Biochemist: Which surface does this minibinder cover on its target, bacteriophage lambda head decoration protein D?

The target sequence is: MPIAGKTTETYIPGNYIAGSTPLIATESGTLVSGQNLTDRAVLGRIDASKKLTLCNPGASDGSQTPVGILVHATNASSGDKTIQFYKAGCFFADALVWHAGFDSTAKKLAAFDRASISIR

The starting binder is: SGYIEIKDGNVSVFDEDDNVVAFWNLYYGALMYVNKDYSKKDILKIIKEFIKEYKKGKVPYKKVHLKR

Computed backbone of the complex, before any changes:
Amino acid sequence: MPIAGKTTETYIPGNYIAGSTPLIATESGTLVSGQNLTDRAVLGRIDASKKLTLCNPGASDGSQTPVGILVHATNASSGDKTIQFYKAGCFFADALVWHAGFDSTAKKLAAFDRASISIR
Amino acid sequence: SGYIEIKDGNVSVFDEDDNVVAFWNLYYGALMYVNKDYSKKDILKIIKEFIKEYKKGKVPYKKVHLKR
């Protein structure tokens, strides 16, 4: 739900996109109940349900491996929500929203080593 | 009905339940997603009109009529 009636003119965004290669691609998915995430959150996929959650590198359910970047802030506190996420593209690491377990620049830069996402 | 907003580098269309109907990425200048239940042509018209309005200093949010 947008914040109706309280808006300010915002700088046209694009500052999190670091380049045009790799080509951007998106995918639909399900954000698991209990998650409430902002734009550009780094997502992992839970192996058992295939649902998305904030990527926690300390997890053991499959979601410890990043698979994408959340396009739209989404509140799934009361139940699953359908989302879009970037599954390919070039992004600045410092512009993304990371689980606290990504506690170094090196971990962030390495997070998508096997993906169609390039981090700078 | 639904709404359209510009936020975080995207122009995005949502239905009344806050489900994403479509979004246009401003960096790439391209439509990235359209829900299959909606006309791509109608959605593009809504998005492109909104972008024109926004470029003239309009508010970054607008209610829209959605047709399936």

Structural biologist: It covers a long loop near the N terminus, plus neighboring strands and loops around Asp39, His72 and Tyr86. All structures here are computed, and each outcome is inferred from how a prediction model scores the interface, with nothing measured. Each mutant is compared with the reference, the best design so far. Replacements are always in the binder.

Biochemist: What about Tyr3 to Trp with Lys7 to Met, in the first strand?

Structural biologist: Tyr3 has no steady partner, while Lys7 forms a salt bridge with target Asp39. The predicted loss is large. Trp3 reaches target Met1 and Met7 meets target Lys6, contacts that may poorly compensate for the ion pair.

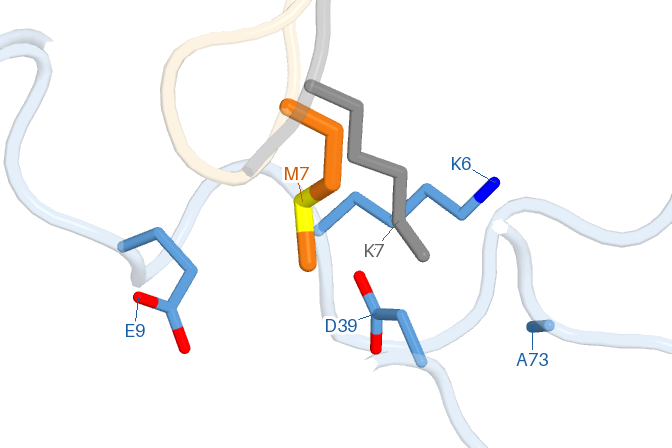
Lys7 to Met near target Lys6 and Asp39, with the old side chain gray, the new one orange and target residues blue. Here and below, any dashes link polar atoms that lie close in one sampled model; the description keeps to bonds found in a majority of the models.

Biochemist: And Asp8 to Tyr with Tyr61 to Leu?

Structural biologist: Loop residue Asp8 touches target Tyr16 and pairs with Arg40, but sits near the like-charged Asp39. Tyr61 is off the interface. This is a poorer predicted binder. Tyr8 hydrogen-bonds to Arg40 but no longer nestles against Tyr16, so it may be too bulky.

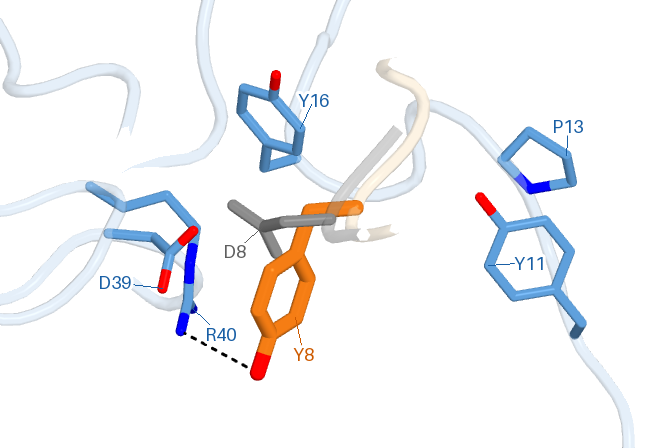
Asp8 to Tyr beside target Tyr16, Asp39 and Arg40.

Biochemist: Tyr3 to Phe with Ser12 to Asp?

Structural biologist: Tyr3 lacks a partner, and Ser12, in the second strand, hydrogen-bonds to target His72. The predicted effect is strongly negative, with no reliable placement of the binder. A larger, charged group may not fit against His72.

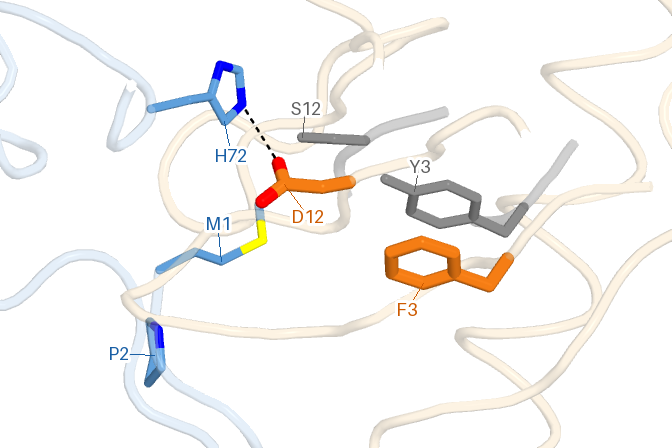
Ser12 to Asp and Tyr3 to Phe, with target Met1, Pro2 and His72.

Biochemist: How do Lys7 to Tyr, Asp8 to Asn, Leu26 to Val and Gly29 to Asp fare together?

Structural biologist: Lys7 and Asp8 hold the salt bridges, Leu26 grazes target Ile12 and Pro13, and Gly29 has no steady contact. The modelled interaction gets stronger, making this the reference. Tyr7 only brushes Asp39, so the bridges are dispensable here. Neutral Asn8 hydrogen-bonds to Asp39, plausibly relieving repulsion. Val26 settles against target Tyr11, Ile12 and Pro13, while binder Asp29 and Trp24 hydrogen-bond to Tyr11. The credit cannot be divided.

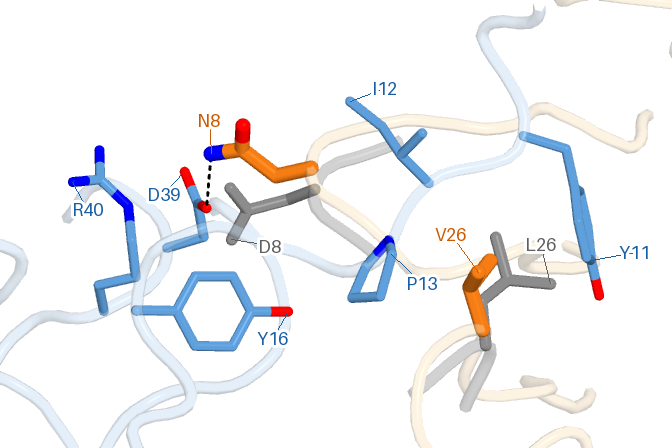
Asp8 to Asn and Leu26 to Val, with target Tyr11, Ile12, Pro13, Tyr16 and Asp39.

Biochemist: What of Ile6 to Arg with Lys55 to Arg?

Structural biologist: Ile6 in the first strand and Lys55 in the helix both rest against target Tyr11. The mutant is far inferior by the score. Neither arginine keeps that contact, and binder Trp24 and Val26 lose Tyr11 too. Bulky guanidinium groups probably disrupt the ring's surroundings.

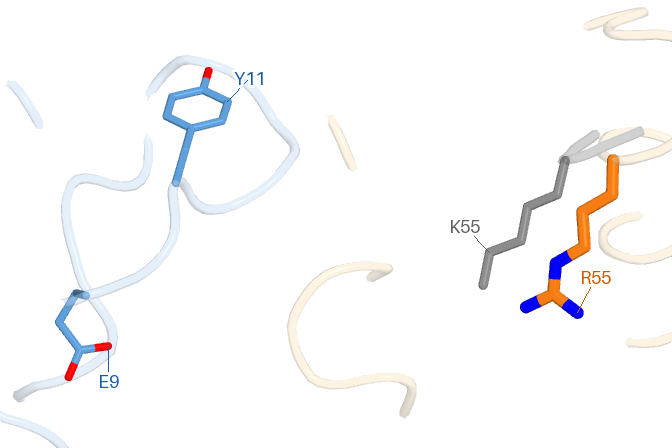
Lys55 to Arg near target Glu9 and Tyr11.

Biochemist: Asn8 to Gln, Ser12 to His, Asn19 to Asp and Val26 to Met?

Structural biologist: Asn8 bonds to target Tyr16 and Asp39, and Ser12 to His72. Asn19 skims Lys81, and Val26 lies against Tyr11, Ile12 and Pro13. There is a large predicted loss, and the binder's position is uncertain. Three side chains grow at close contacts, so crowding is plausible.

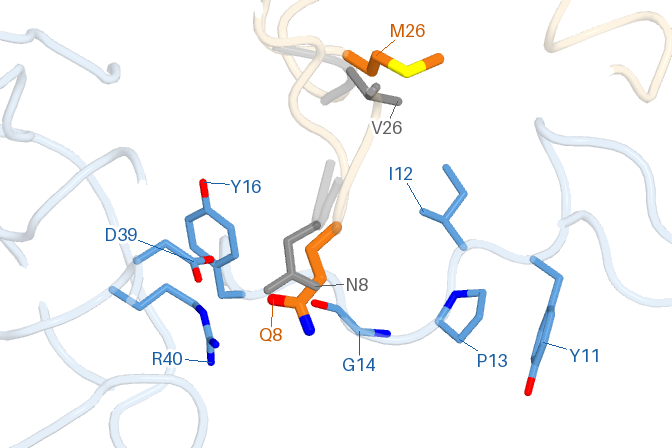
Asn8 to Gln and Val26 to Met, with target Tyr11, Ile12, Pro13, Tyr16 and Asp39.

Biochemist: Trp24 to Glu with Tyr27 to Gln?

Structural biologist: Trp24, in the third strand, hydrogen-bonds to target Tyr11. Tyr27 spreads over target Pro13, Ile17, Gly19 and Ser20. The modelled interaction gets weaker. Glu24 finds no partner and Gln27 retains only Ile17, suggesting that flexible polar chains cover this loop less well than rings.

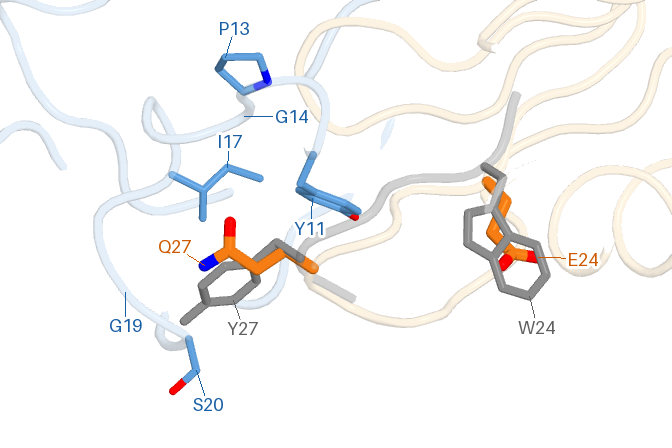
Tyr27 to Gln and Trp24 to Glu, with target Tyr11, Pro13, Ile17 and Ser20.

Biochemist: Asn25 to Leu with Val59 to Glu?

Structural biologist: Asn25 lightly touches target Tyr16, Ile17 and Tyr86, and Val59 has no steady contact. The predicted effect is positive, and both replacements enter the reference. Leu25 meets target Ile24, while Glu59 gains no firm partner. Matching two nonpolar side chains is the likelier explanation, though it is not isolated.

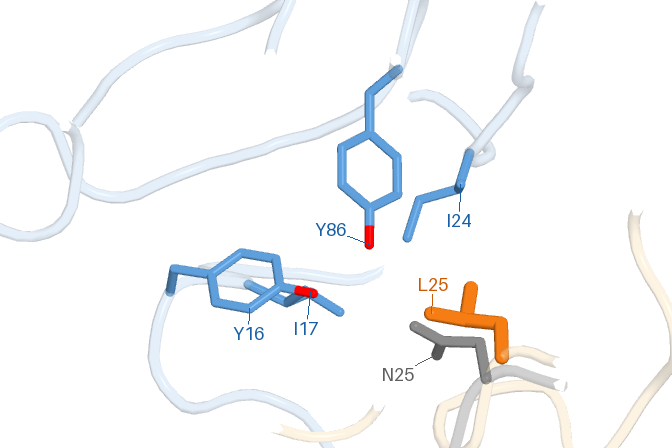
Asn25 to Leu among target Tyr16, Ile17, Ile24 and Tyr86.

Biochemist: Asp17 to Asn with Asp29 to Ser?

Structural biologist: Asp17 makes a backbone hydrogen bond with target Lys81, and Asp29 bonds to Tyr11. This better predicted binder becomes the reference. Both bonds survive, so neither seems to need a charge. Binder Asn19 now bonds to Lys81, and Asn8 trades target Asp39 for Asn15. These indirect shifts may underlie the gain.

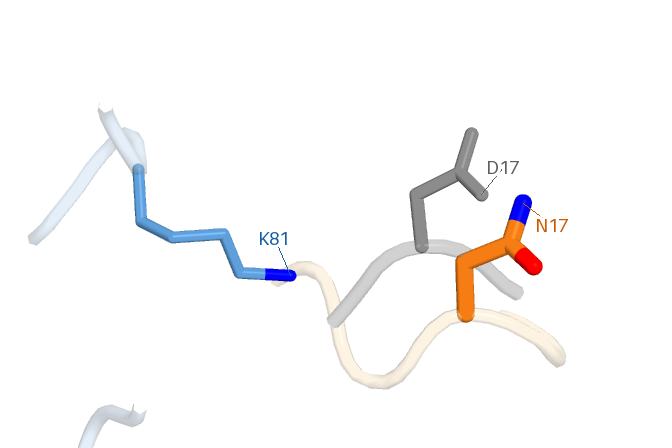
Asp17 to Asn beside target Lys81.

Biochemist: Ile6 to Met, Asn8 to Asp, Val26 to Leu and Asn35 to Ser?

Structural biologist: Ile6 now just grazes target residues 9 to 11, and Asn35 lacks a partner. Asn8 engages target Asn15 and Tyr16, and Val26 covers residues 11 to 13. The score rates this far inferior, and no dependable complex emerges. Restoring the starting residues at 8 and 26 may undo their fit.

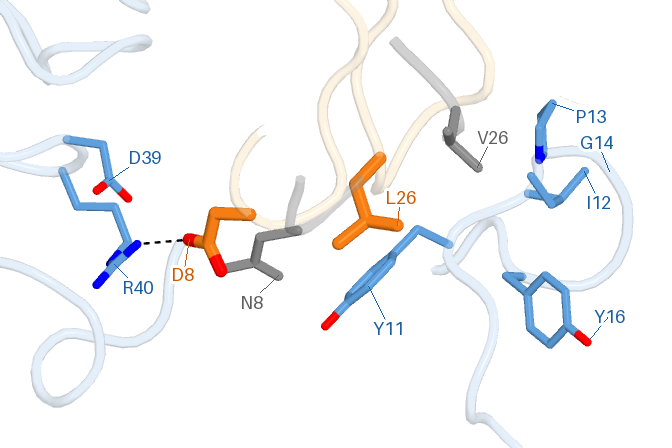
Asn8 to Asp and Val26 to Leu, with target Tyr11, Pro13, Tyr16 and Asp39.

Biochemist: Gly9 to Lys, Phe14 to Ala, Tyr28 to Phe and Tyr54 to Phe?

Structural biologist: Gly9 skirts target residues 12 to 14, and Phe14 leans on His72. Tyr28 hydrogen-bonds to the target backbone at Ile24, and Tyr54 at Glu9 and Thr10. The predicted loss is severe, leaving no trustworthy arrangement. Removing two hydroxyls and a ring could cost several anchors at once.

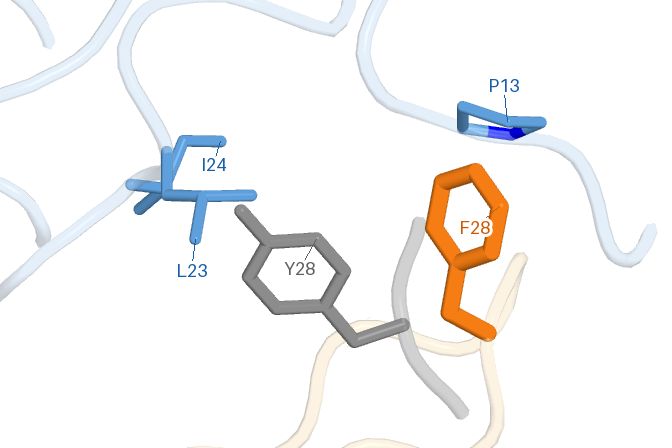
Tyr28 to Phe near target Pro13, Leu23 and Ile24.

Biochemist: Gly9 to Tyr with Pro60 to Tyr?

Structural biologist: Gly9 sits by that target loop, and Pro60 is away from the interface. The modelled interaction gets much weaker. Tyr9 meets target Asn15, Tyr60 touches nothing steadily, and the binder shifts, losing bonds to Tyr11 and Lys81. Position 9 may have little room, or losing proline may alter the binder's shape.

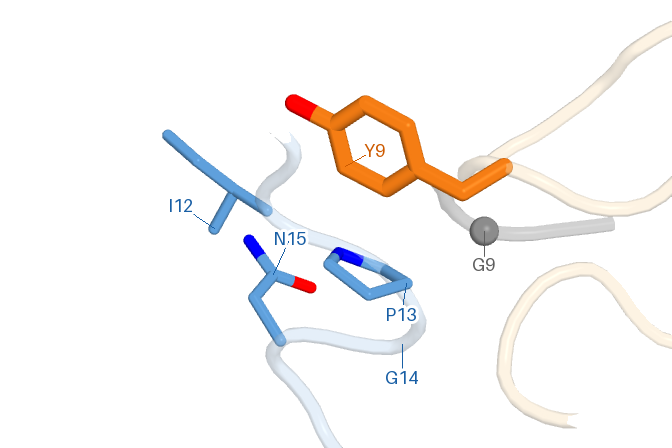
Gly9 to Tyr beside target Ile12, Pro13, Gly14 and Asn15.

Biochemist: Ser29 to Lys with Glu59 to Leu?

Structural biologist: Ser29 bonds to target Tyr11, and Glu59 brushes Lys6. The predicted effect is negative. Neither new residue holds a contact, and the bonds to target Lys81 disappear. Lysine is probably too long to serve Tyr11 as serine and aspartate do.

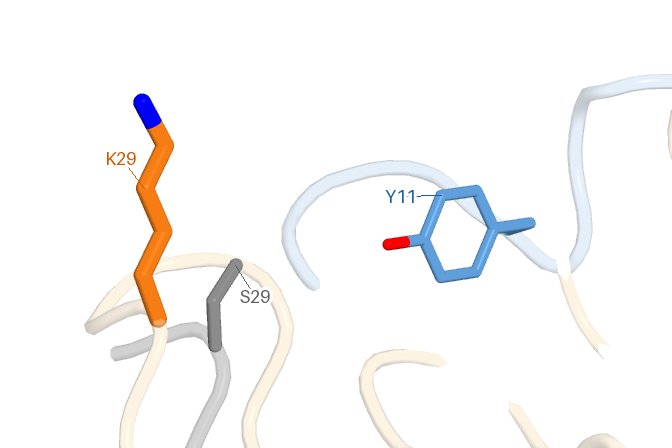
Ser29 to Lys near target Tyr11.

Biochemist: Asn10 to Gly with Ser12 to Thr?

Structural biologist: From the second strand, Asn10 bonds to target Tyr16 and Tyr86, and Ser12 to His72. This is a far poorer predicted binder, without a convincing docked position. Glycine removes the bonding amide and may loosen the strand, while threonine's methyl could crowd His72.

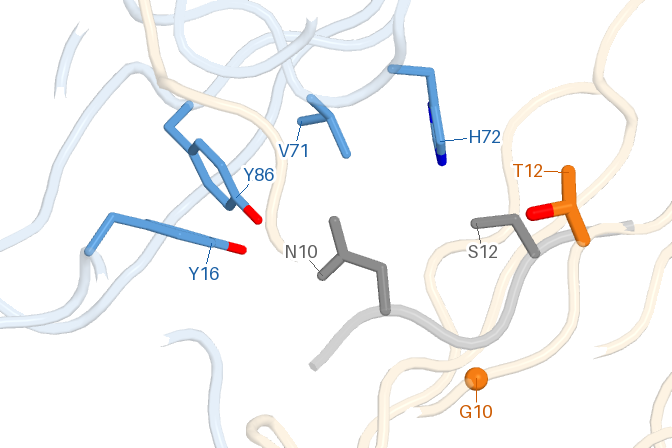
Asn10 to Gly and Ser12 to Thr, with target Tyr16, His72 and Tyr86.

Biochemist: Asn8 to Gly with Tyr54 to Phe?

Structural biologist: Asn8 bonds to target Asn15, and Tyr54 to the backbone of Glu9 and Thr10. The result is a predicted loss. Gly8 makes backbone bonds to target Glu9 and Tyr16, and Phe54 still lies against residues 9 to 11. The missing amide and hydroxyl bonds probably outweigh those contacts.

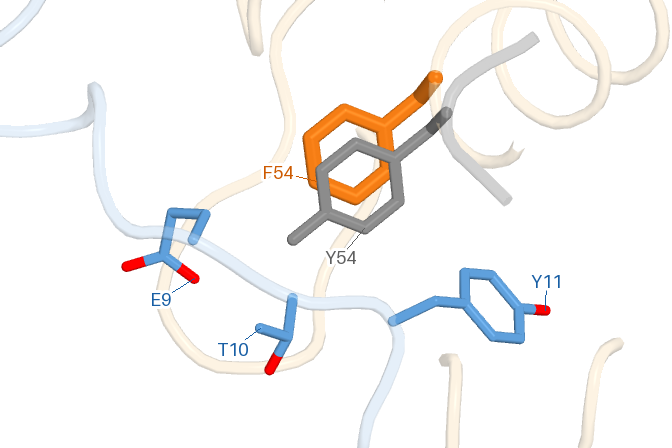
Tyr54 to Phe against target Glu9, Thr10 and Tyr11.

Biochemist: Asn17 to Asp with Tyr27 to Arg?

Structural biologist: Asn17 has its backbone bond with target Lys81. Tyr27 covers Pro13, Ile17 and Ser20, bonding to Ser20's backbone. The modelled interaction weakens sharply. Asp17 keeps its bond, but Arg27 loses Ser20, and binder Asn8 releases Asn15. As with glutamine, a flexible chain seems a poor substitute for the ring.

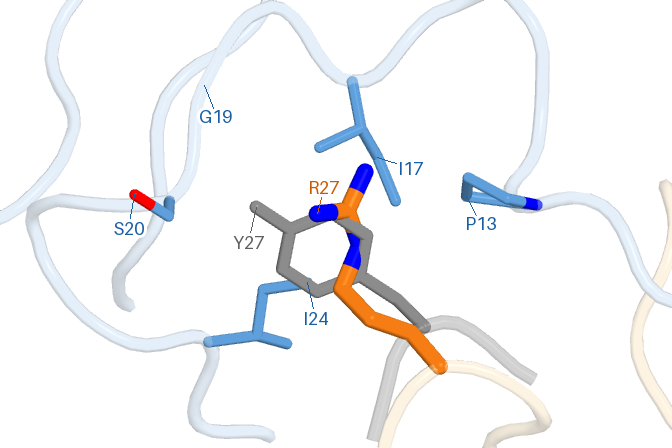
Tyr27 to Arg near target Pro13, Ile17 and Ser20.

Biochemist: Ser12 to Ala with Tyr54 to Glu?

Structural biologist: Their hydroxyls bond to target His72 and the Glu9 and Thr10 backbone, respectively. The predicted effect is heavily negative, and the model cannot place the binder with confidence. Alanine cannot make serine's bond, and glutamate may be repelled by Glu9.

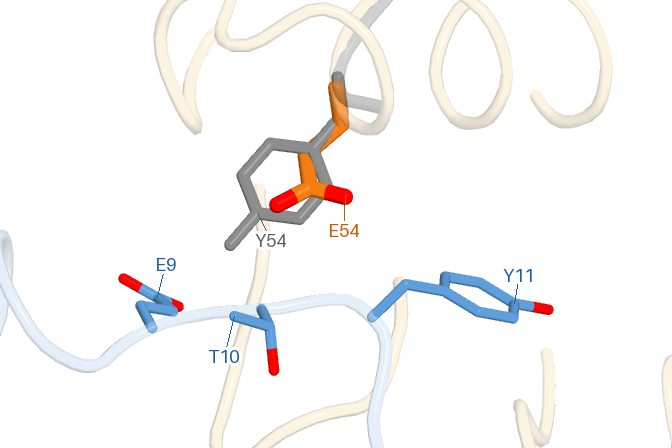
Tyr54 to Glu near target Glu9, Thr10 and Tyr11.

Biochemist: Asn8 to Asp with Tyr28 to Leu?

Structural biologist: Asn8 engages target Asn15 and Tyr16, while Tyr28 rests on Ile24 and bonds to its backbone. By the score, this is greatly inferior. Asp8 regains the Arg40 salt bridge but loses Asn15 and sits near Asp39. Leu28 touches Ile24 without bonding. Repulsion and lost hydrogen bonds may both contribute.

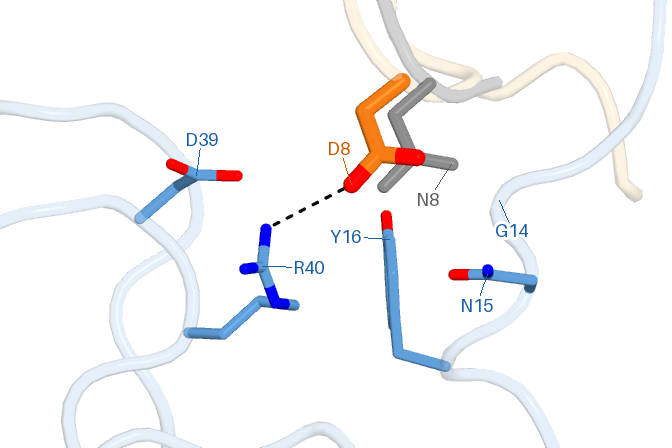
Asn8 to Asp among target Asn15, Tyr16, Asp39 and Arg40.

Biochemist: Which design comes out best?

Structural biologist: The reference carrying Tyr7, Asn8, Asn17, Leu25, Val26, Ser29 and Glu59. It is a far better predicted binder than the start, with a confidently modelled interface.

Its sequence is: SGYIEIYNGNVSVFDENDNVVAFWLVYYSALMYVNKDYSKKDILKIIKEFIKEYKKGKEPYKKVHLKR

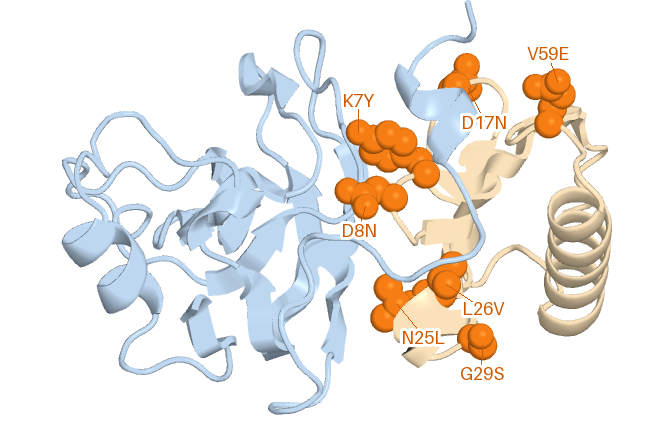
The final complex, with the target pale blue, the binder pale orange and side chains that differ from the start as orange spheres.

Biochemist: So what does this target want from a binder?

Structural biologist: The predictions favor enclosing target Tyr11, with hydrogen bonds from binder Trp24 and a short polar residue at 29, and close contact from Val26, Ile51 and Lys55. They favor binder tyrosines at 27, 28 and 54, combining ring contact with bonds to the target backbone, and a nonpolar residue at 25 against target Ile24. Neutral amides suit binder positions 8 and 10, facing target Asn15, Tyr16 and Tyr86, and positions 17 and 19, facing Lys81. Target His72 is best met by Ser12, flanked by Phe14 and Phe23.

Every mutant combines replacements, so individual preferences remain inferences. Still, the predictions argue against bulk at binder positions 9 and 12, long charged replacements around target Tyr11, negative charge beside target Asp39, and removing the interface tyrosines' hydroxyls.